# Substitutions in a minibinder against UDP-N-acetylmuramate--L-alanine ligase

The target is UDP-N-acetylmuramate--L-alanine ligase from Candidatus Oscillibacter excrementigallinarum, an enzyme of bacterial cell wall synthesis. The sequence used here may represent a single domain.

Target sequence: MAKELPYKRVVLAFQPHTYSRTAKLFDRFVEELKLADAAIVAEIYAARETNTIGISSGDLCKKVPGSVYCSNLEQVTDRLRAIAQPGDLVLTVGAGDIYRAGEALLKE

Starting binder, 81 residues: QNPNIYVVSFAYAEPSEYADGGGITYRIEYKIVGPVNERGEIDIEVVPEDDEDEEDAVQVELMKEQRAIAIEALAEALQQQ

Predicted starting complex, target first:
């Protein structure tokens, strides 16, 4: 087992960075999110932007069947704890604090 | 025995150098939290499409490559145990 690639599925927790970028890259993000076996999408990190566009990570989830929207890091952590299984490869991608959910998943 | 859940986190990309052919090399920092604890960096070459700014191209490329990067990093880390 240690000498083989041991994961069975990929769980992705993704936080988009900025509203304008998410709107611009929307279709590309949808394509990549569909490749994960389970996708959690955290609410867009605003940085210094105001959401004049009116876009949300929930809009991404509407295009990715089976994905889960989380409005904050605590919800991401709770969802990861609910679905993670032995053999999962969990990826956290984002410029903000989303990596803390991966660390919290491994705590008792 | 190989345990349980493998966590790889990708935090932030910074430019490291320009590559020939119009690409820009970005350094992706990653952290493996379990079953090993290890940090690493990997360079990816990003070639922006027309009218695409460099940071947008990095975000797309990171999303596309994250699985492959994680698999390679884990395989190397586990071989060293």
């Amino acid at each position: 087992m240690a000498k083989e690639l041991p994961y069975k599925r990929v769980v992705l927790a993704f936080q988009p960075h900025t509203y304008s970028r998410t709107a611009k890259l929307f279709d590309r993000f949808v394509e990549e999110l569909k490749l994960a076996d389970a996708a959690i999408v955290a609410e867009i990190y605003a940085a210094r932007e105001t959401n004049t566009i009116g876009i949300s990570s929930g809009d991404l989830c509407k295009k990715v069947p089976g994905s889960v929207y989380c409005s904050n890091l605590e919800q991401v952590t709770d969802r990861l704890r609910a679905i993670a299984q032995p053999g999962d490869l969990v990826l956290t991608v984002g410029a903000g604090d989303i990596y803390r959910a991966g660390e919290a998943l491994l705590k008792e | 025995q190989n345990p349980n859940i493998y966590v790889v986190s990708f935090a932030y990309a910074e430019p490291s150098e320009y590559a020939d052919g119009g690409g820009i090399t970005y350094r992706i920092e990653y952290k493996i939290v379990g079953p090993v604890n290890e940090r690493g960096e990997i360079d990816i070459e990003v070639v922006p499409e027309d009218d695409e700014d460099e940071e947008d191209a990095v975000q797309v490329e990171l999303m596309k490559e994250q699985r492959a990067i994680a698999i390679e990093a884990l395989a190397e880390a586990l071989q060293q145990q």

The site includes a target strand running from Asp88 to Val93, flanked by helices. The binder's first strand pairs with it, while the binder's helix lies across target Leu25, Phe29 and their neighbors. Acidic binder residues meet target Arg21, Lys24 and Arg28.

All structures and binding effects here are computed predictions, not experimental findings. Each mutant is compared with the parent, meaning the best design so far. Substitutions are always in the binder.

Mutant 1. Consider Val7 to Trp with Val8 to Phe, which is predicted to worsen binding greatly. Both sit in the first strand, where Val7 rests against target Gly102 and Leu106, and Val8 makes backbone hydrogen bonds with target Val90 and Thr92. The mutant has no reliable modelled pose. Aromatic rings may be too bulky to let the strands pair. The parent stays.

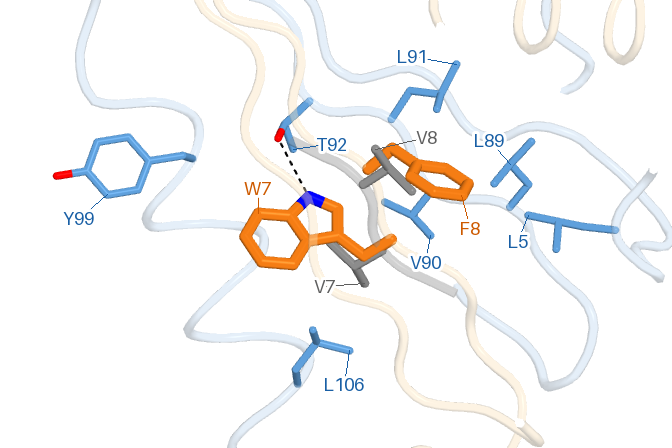
Val7 to Trp and Val8 to Phe near target Leu89 to Thr92 and Leu106, with old side chains gray, new ones orange and target residues blue. Each close-up shows one of several predicted models, with close polar atoms joined by dashes; the text counts only contacts that most of the models share.

Mutant 2. Asn2 to Trp with Val8 to Tyr probably leaves the binder holding the target far less tightly, by prediction. Again the complex cannot be modelled with confidence. Asn2 is a loop residue without a lasting target contact, so suspicion falls on the ring at position 8, in the middle of the paired strand. The parent is kept.

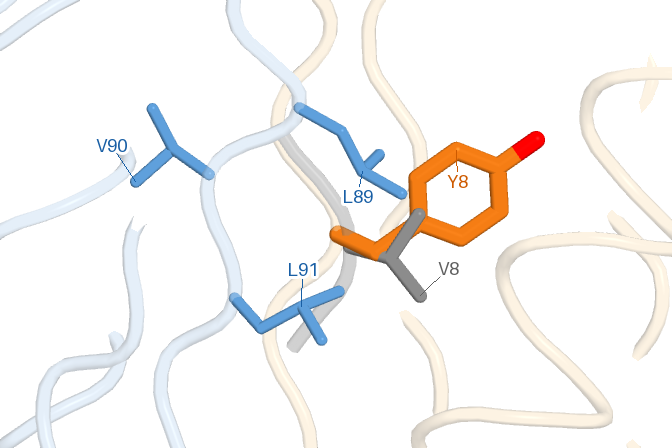
Val8 to Tyr beside target Leu89, Val90 and Leu91.

Mutant 3. Taken together, Asn2 to Glu and Glu55 to Leu appear to disfavor predicted binding strongly. No dependable pose emerges. In the parent, Glu55 of the helix forms a salt bridge with target Arg21, which leucine cannot make. That loss is a plausible cause, although both changes at position 2 have now accompanied a lost pose. Neither substitution is retained.

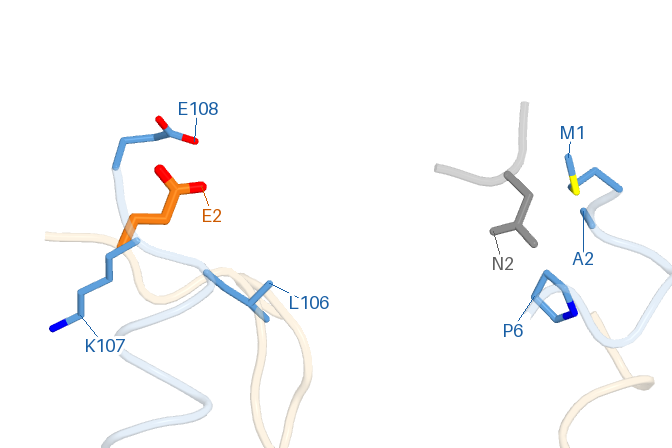
Asn2 to Glu, laid onto the parent's pose, with target Met1, Ala2, Pro6 and Leu106 to Glu108.

Mutant 4. Against the target, the mutant with Lys31 to Glu and Gln66 to Ser is predicted to perform far better than the parent. In the second strand, position 31 trades a salt bridge with target Glu103 for a like charge nearby. In the helix, Gln66 lies against target Leu12, Leu91 and Val93, whereas serine only grazes the last two. These losses do not explain the gain, but perhaps removing a long polar side chain from a hydrophobic patch lets the binder settle. Binder Tyr6, Glu49 and Glu52 do gain packing with target Leu5, Arg28 and Leu25, respectively. This mutant becomes the parent.

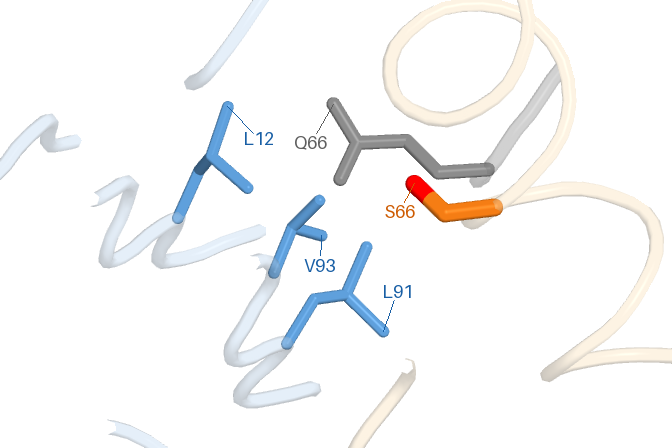
Gln66 to Ser with target Leu12, Leu91 and Val93.

Mutant 5. Changing Ser66 to Gln and Ile71 to Val makes the binder bind much worse in the prediction. Glutamine recovers its earlier contacts. Farther along the helix, Ile71 touches target Tyr7 and Leu89, while valine touches Leu5 and Tyr7. Binder Tyr6 also loses target Leu89. The result fits a preference for a small residue at 66, but the shorter side chain at 71 could also be responsible. The parent is unchanged.

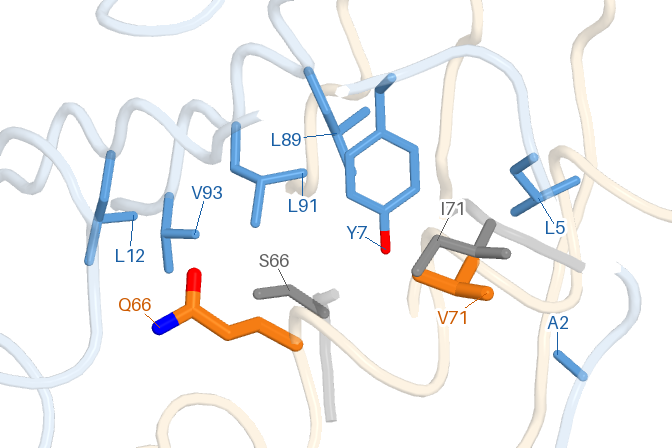
Ile71 to Val and Ser66 to Gln with target Leu5, Tyr7, Leu12, Leu89, Leu91 and Val93.

Mutant 6. After Gln59 to Glu and Ile71 to Ala, the binder is expected to hold the target more loosely than the parent does. Gln59, in the helix, hydrogen-bonds to the backbone of target His17 and lies against His17 and Phe29. Glutamate gives up His17 for contact with target Phe14 and a salt bridge with Arg21. Alanine only brushes target Leu5 and Tyr7. The new ion pair seemingly cannot make up for what is lost, and both substitutions are dropped.

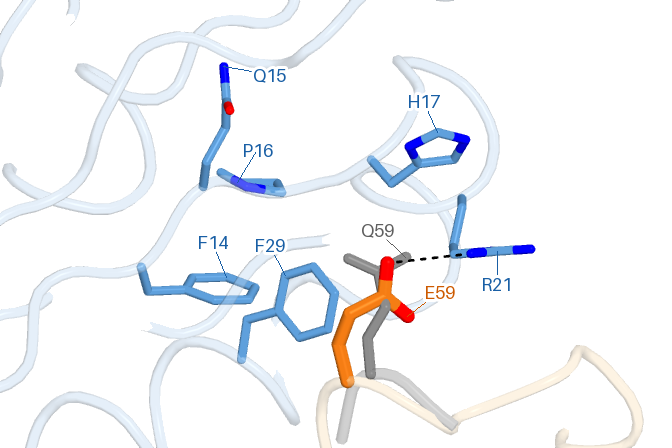
Gln59 to Glu with target Phe14, His17, Arg21 and Phe29.

Mutant 7. Consider Tyr6 to Arg with Lys64 to Met, which is computed to weaken binding sharply. Tyr6 nestles among target Leu5, Tyr7 and Leu89, and its backbone pairs with target Asp88 and Val90. Lys64, in the helix, touches target Glu32 but lies near the like charge of Arg28. No convincing pose is found, so any relief of that repulsion goes unseen. Arginine may suit the nonpolar surroundings of position 6 poorly. The parent stays.

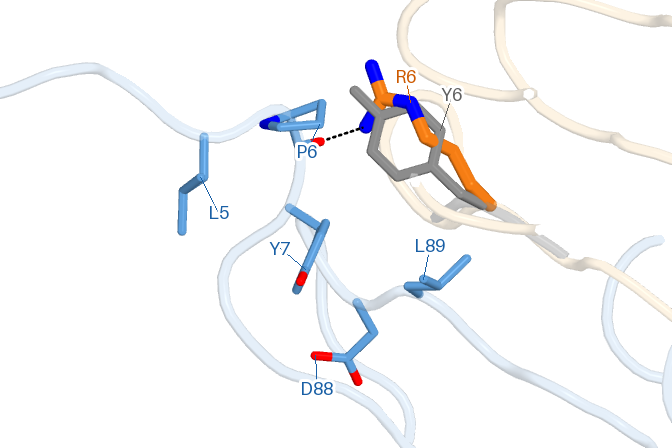
Tyr6 to Arg with target Leu5, Pro6, Tyr7, Asp88 and Leu89.

Mutant 8. Val8 to Ile with Glu55 to Gln probably leaves the modelled binder attached far less tightly. Isoleucine preserves the backbone hydrogen bonds. Glutamine still touches target Arg21 but loses the salt bridge, although binder Asp53 gains one there. Binder Ile71 loses target Leu89. Crowding at 8 and loss of charge at 55 both fit the earlier mutants, and this pair cannot separate them. Neither is carried forward.

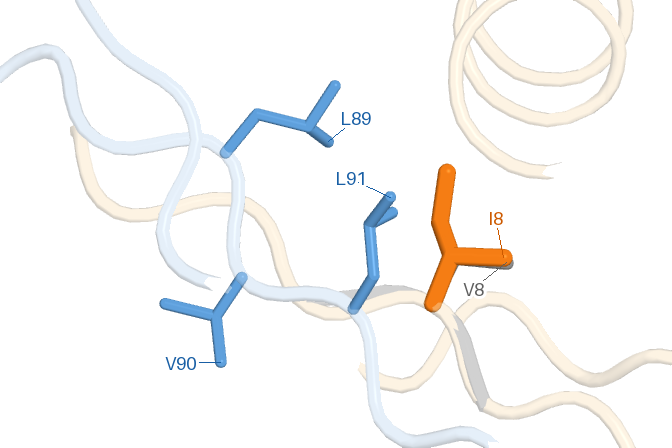
Val8 to Ile beside target Leu89, Val90 and Leu91.

Mutant 9. As a pair, Phe10 to Ile and Ile71 to Met appear strongly unfavorable to predicted binding. Position 10, in the first strand, keeps its backbone bonds with target Thr92 and Gly94, but its side chain shifts from target Val93 to Leu91. Met71 touches target Leu5 and Tyr7 and, like valine and alanine before it, misses Leu89. Shape seems to matter here, since both replacements remain hydrophobic. The parent is kept.

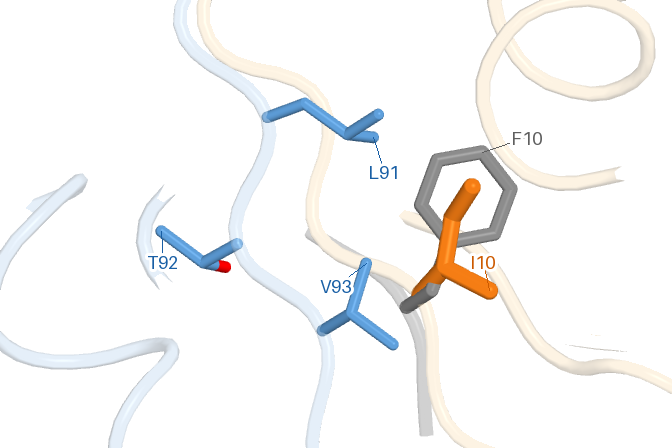
Phe10 to Ile with target Leu91, Thr92 and Val93.

Mutant 10. The mutant with Asp51 to Glu and Glu76 to Lys is predicted to perform on par with the parent. Asp51, in a loop, only skims target Lys24, and Glu76, in the helix, only skims target Lys3. Neither replacement makes a persistent contact. Such peripheral side chains probably contribute little, which would explain why even a charge reversal is tolerated. The parent remains.

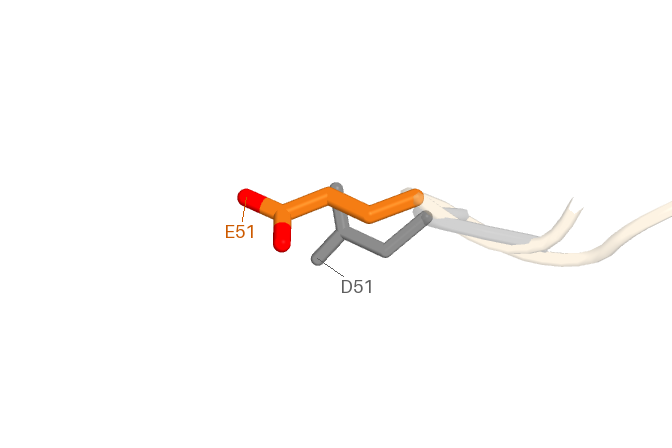
Asp51 to Glu, with no target residue close enough to be drawn.

Mutant 11. Changing Gln1 to Asn and Ala11 to Ile makes the binder bind better, as modelled. The terminal residue loses a faint contact with target Leu106 and Lys107. In the first strand, Ala11 scarcely reaches target Gly94, whereas isoleucine leans against target Tyr99. Binder Ser9 gains a hydrogen bond to the backbone of that tyrosine, though binder Phe10 loses its bond with target Gly94. Added hydrophobic contact at 11 is the likelier cause, but it is not tested alone. This mutant becomes the parent.

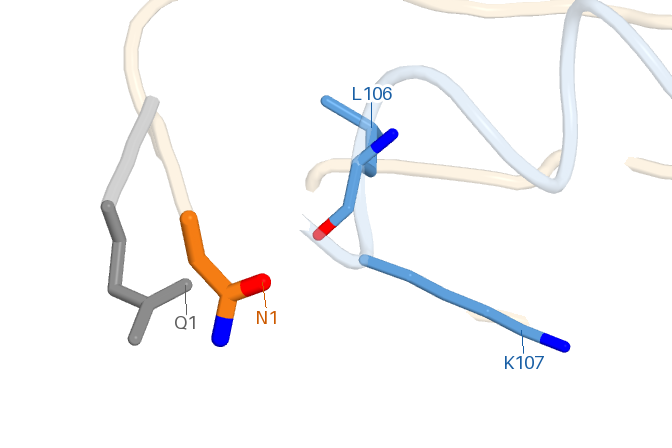
Gln1 to Asn with target Leu106 and Lys107.

Mutant 12. After Tyr6 to Pro and Val60 to Leu, the binder's predicted hold is looser than the parent's. In the helix, Leu60 meets target Leu25, Arg28 and Phe29 just as valine does. Proline, which has no backbone NH, keeps the hydrogen bond with target Val90 but loses that with Asp88. Binder Asn4 also loses its backbone bond with target Gly87, suggesting that this end of the pairing frays. Both substitutions are discarded.

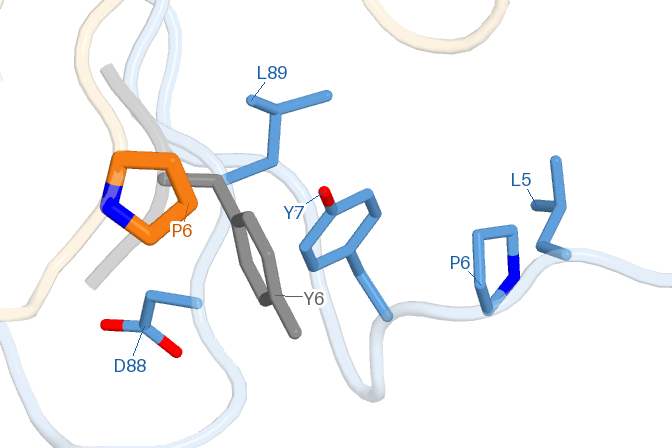
Tyr6 to Pro with target Leu5, Pro6, Tyr7, Asp88 and Leu89.

Mutant 13. Consider Tyr6 to Pro with Glu49 to Asp, which is expected to worsen binding. The same backbone bonds disappear, strengthening the case against proline. In addition, the loop residue Glu49 forms a salt bridge with target Arg28, whereas aspartate makes no stable contact, presumably because it is too short. The parent stays.

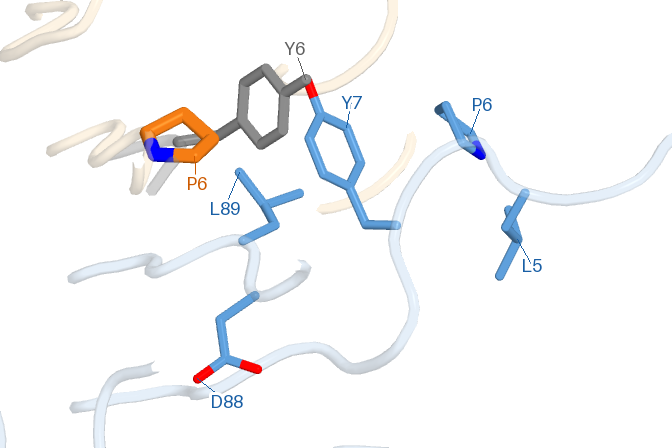
Tyr6 to Pro near target Leu5 to Tyr7, Asp88 and Leu89.

Mutant 14. Gly34 to Lys with Val60 to Ala probably leaves the binder less tightly bound in the model. Gly34, in the second strand, hardly meets target Leu106, while lysine lies against it and hydrogen-bonds to the backbone of target Leu105. However, binder Val7 loses Leu106, and Ala60 keeps only target Leu25, losing Arg28 and Phe29. Thinner packing under the helix may outweigh the new contacts. The parent is retained.

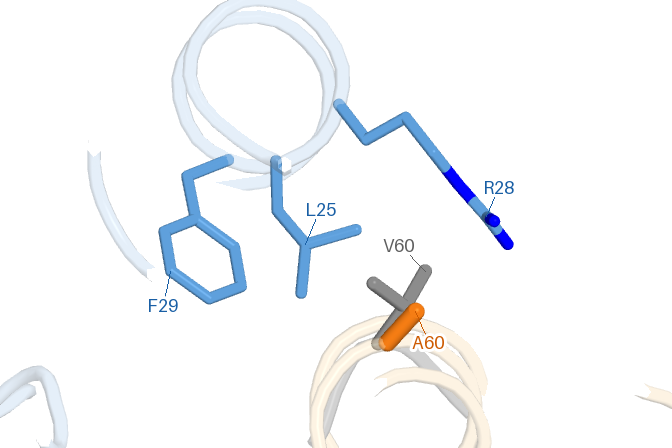
Val60 to Ala with target Leu25, Arg28 and Phe29.

Mutant 15. Taken together, Glu31 to Lys and Gln59 to Glu appear to disfavor computed binding. Lys31 restores the salt bridge with target Glu103. Glu59 again pairs with target Arg21, this time keeping the hydrogen bond to target His17 but not the packing against it. Binder Asp53 loses its own bridge to Arg21, so the acids may be competing. Attractive charge pairs alone do not ensure a gain, and the parent stands.

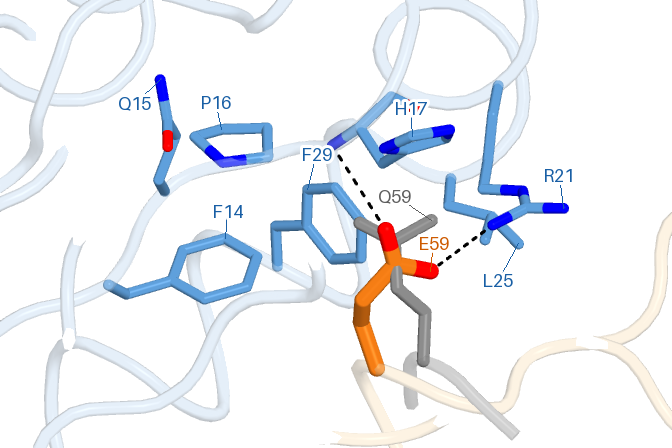
Gln59 to Glu with target Phe14, His17, Arg21, Leu25 and Phe29.

Mutant 16. Against the target, the mutant with Ile5 to Lys and Gly34 to Asn is predicted to fare far worse than the parent. It yields no trustworthy pose. Ile5 rests against target Ala84 and Gln85 just before the paired strand, where a charge may be unwelcome. Gly34 makes little contact, but both of its replacements accompany predicted losses, so the binder's fold may need glycine's flexibility. Neither substitution is kept.

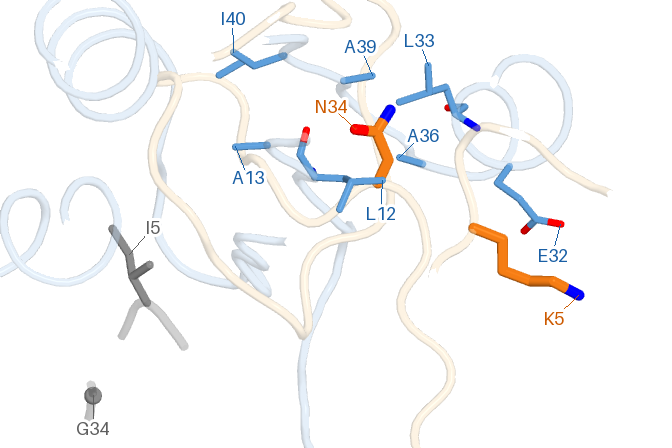
Ile5 to Lys and Gly34 to Asn, laid onto the parent's pose, with target Leu12, Glu32, Leu33 and Ala36.

The best design overall is mutant 11, which carries Gln1 to Asn, Ala11 to Ile, Lys31 to Glu and Gln66 to Ser. It has a confidently modelled interface and is predicted to bind far better than the starting design.

Final binder: NNPNIYVVSFIYAEPSEYADGGGITYRIEYEIVGPVNERGEIDIEVVPEDDEDEEDAVQVELMKESRAIAIEALAEALQQQ

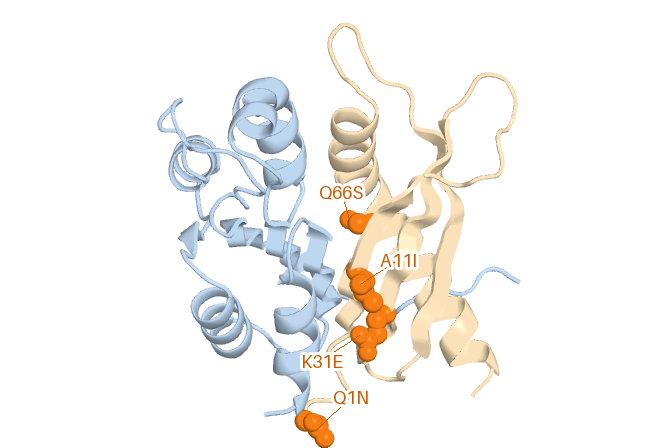
The final complex, with the target pale blue, the binder pale orange and side chains that differ from the start as orange spheres.

Because every mutant carries paired substitutions, preferences at single positions remain inferences. The predictions favor an unbroken binder strand along target Gly87 to Thr92, with nonpolar Ile5, aromatic Tyr6 and Phe10, and compact valines at 7 and 8. They also favor a hydrophobic side chain at 11 that reaches target Tyr99.

On the binder's helix, they favor neutral Gln59 beside target His17, Val60 against target Leu25 and Phe29, small Ser66 facing target Leu91 and Val93, and Ile71 against target Leu89. Glutamates at binder positions 49 and 55 suit target Arg28 and Arg21, while a salt bridge to target Glu103 seems dispensable. The predictions argue against enlarging binder residue 8, placing proline or arginine at 6, charging 5 or 59, neutralizing 55, and replacing Gly34 or Ile71.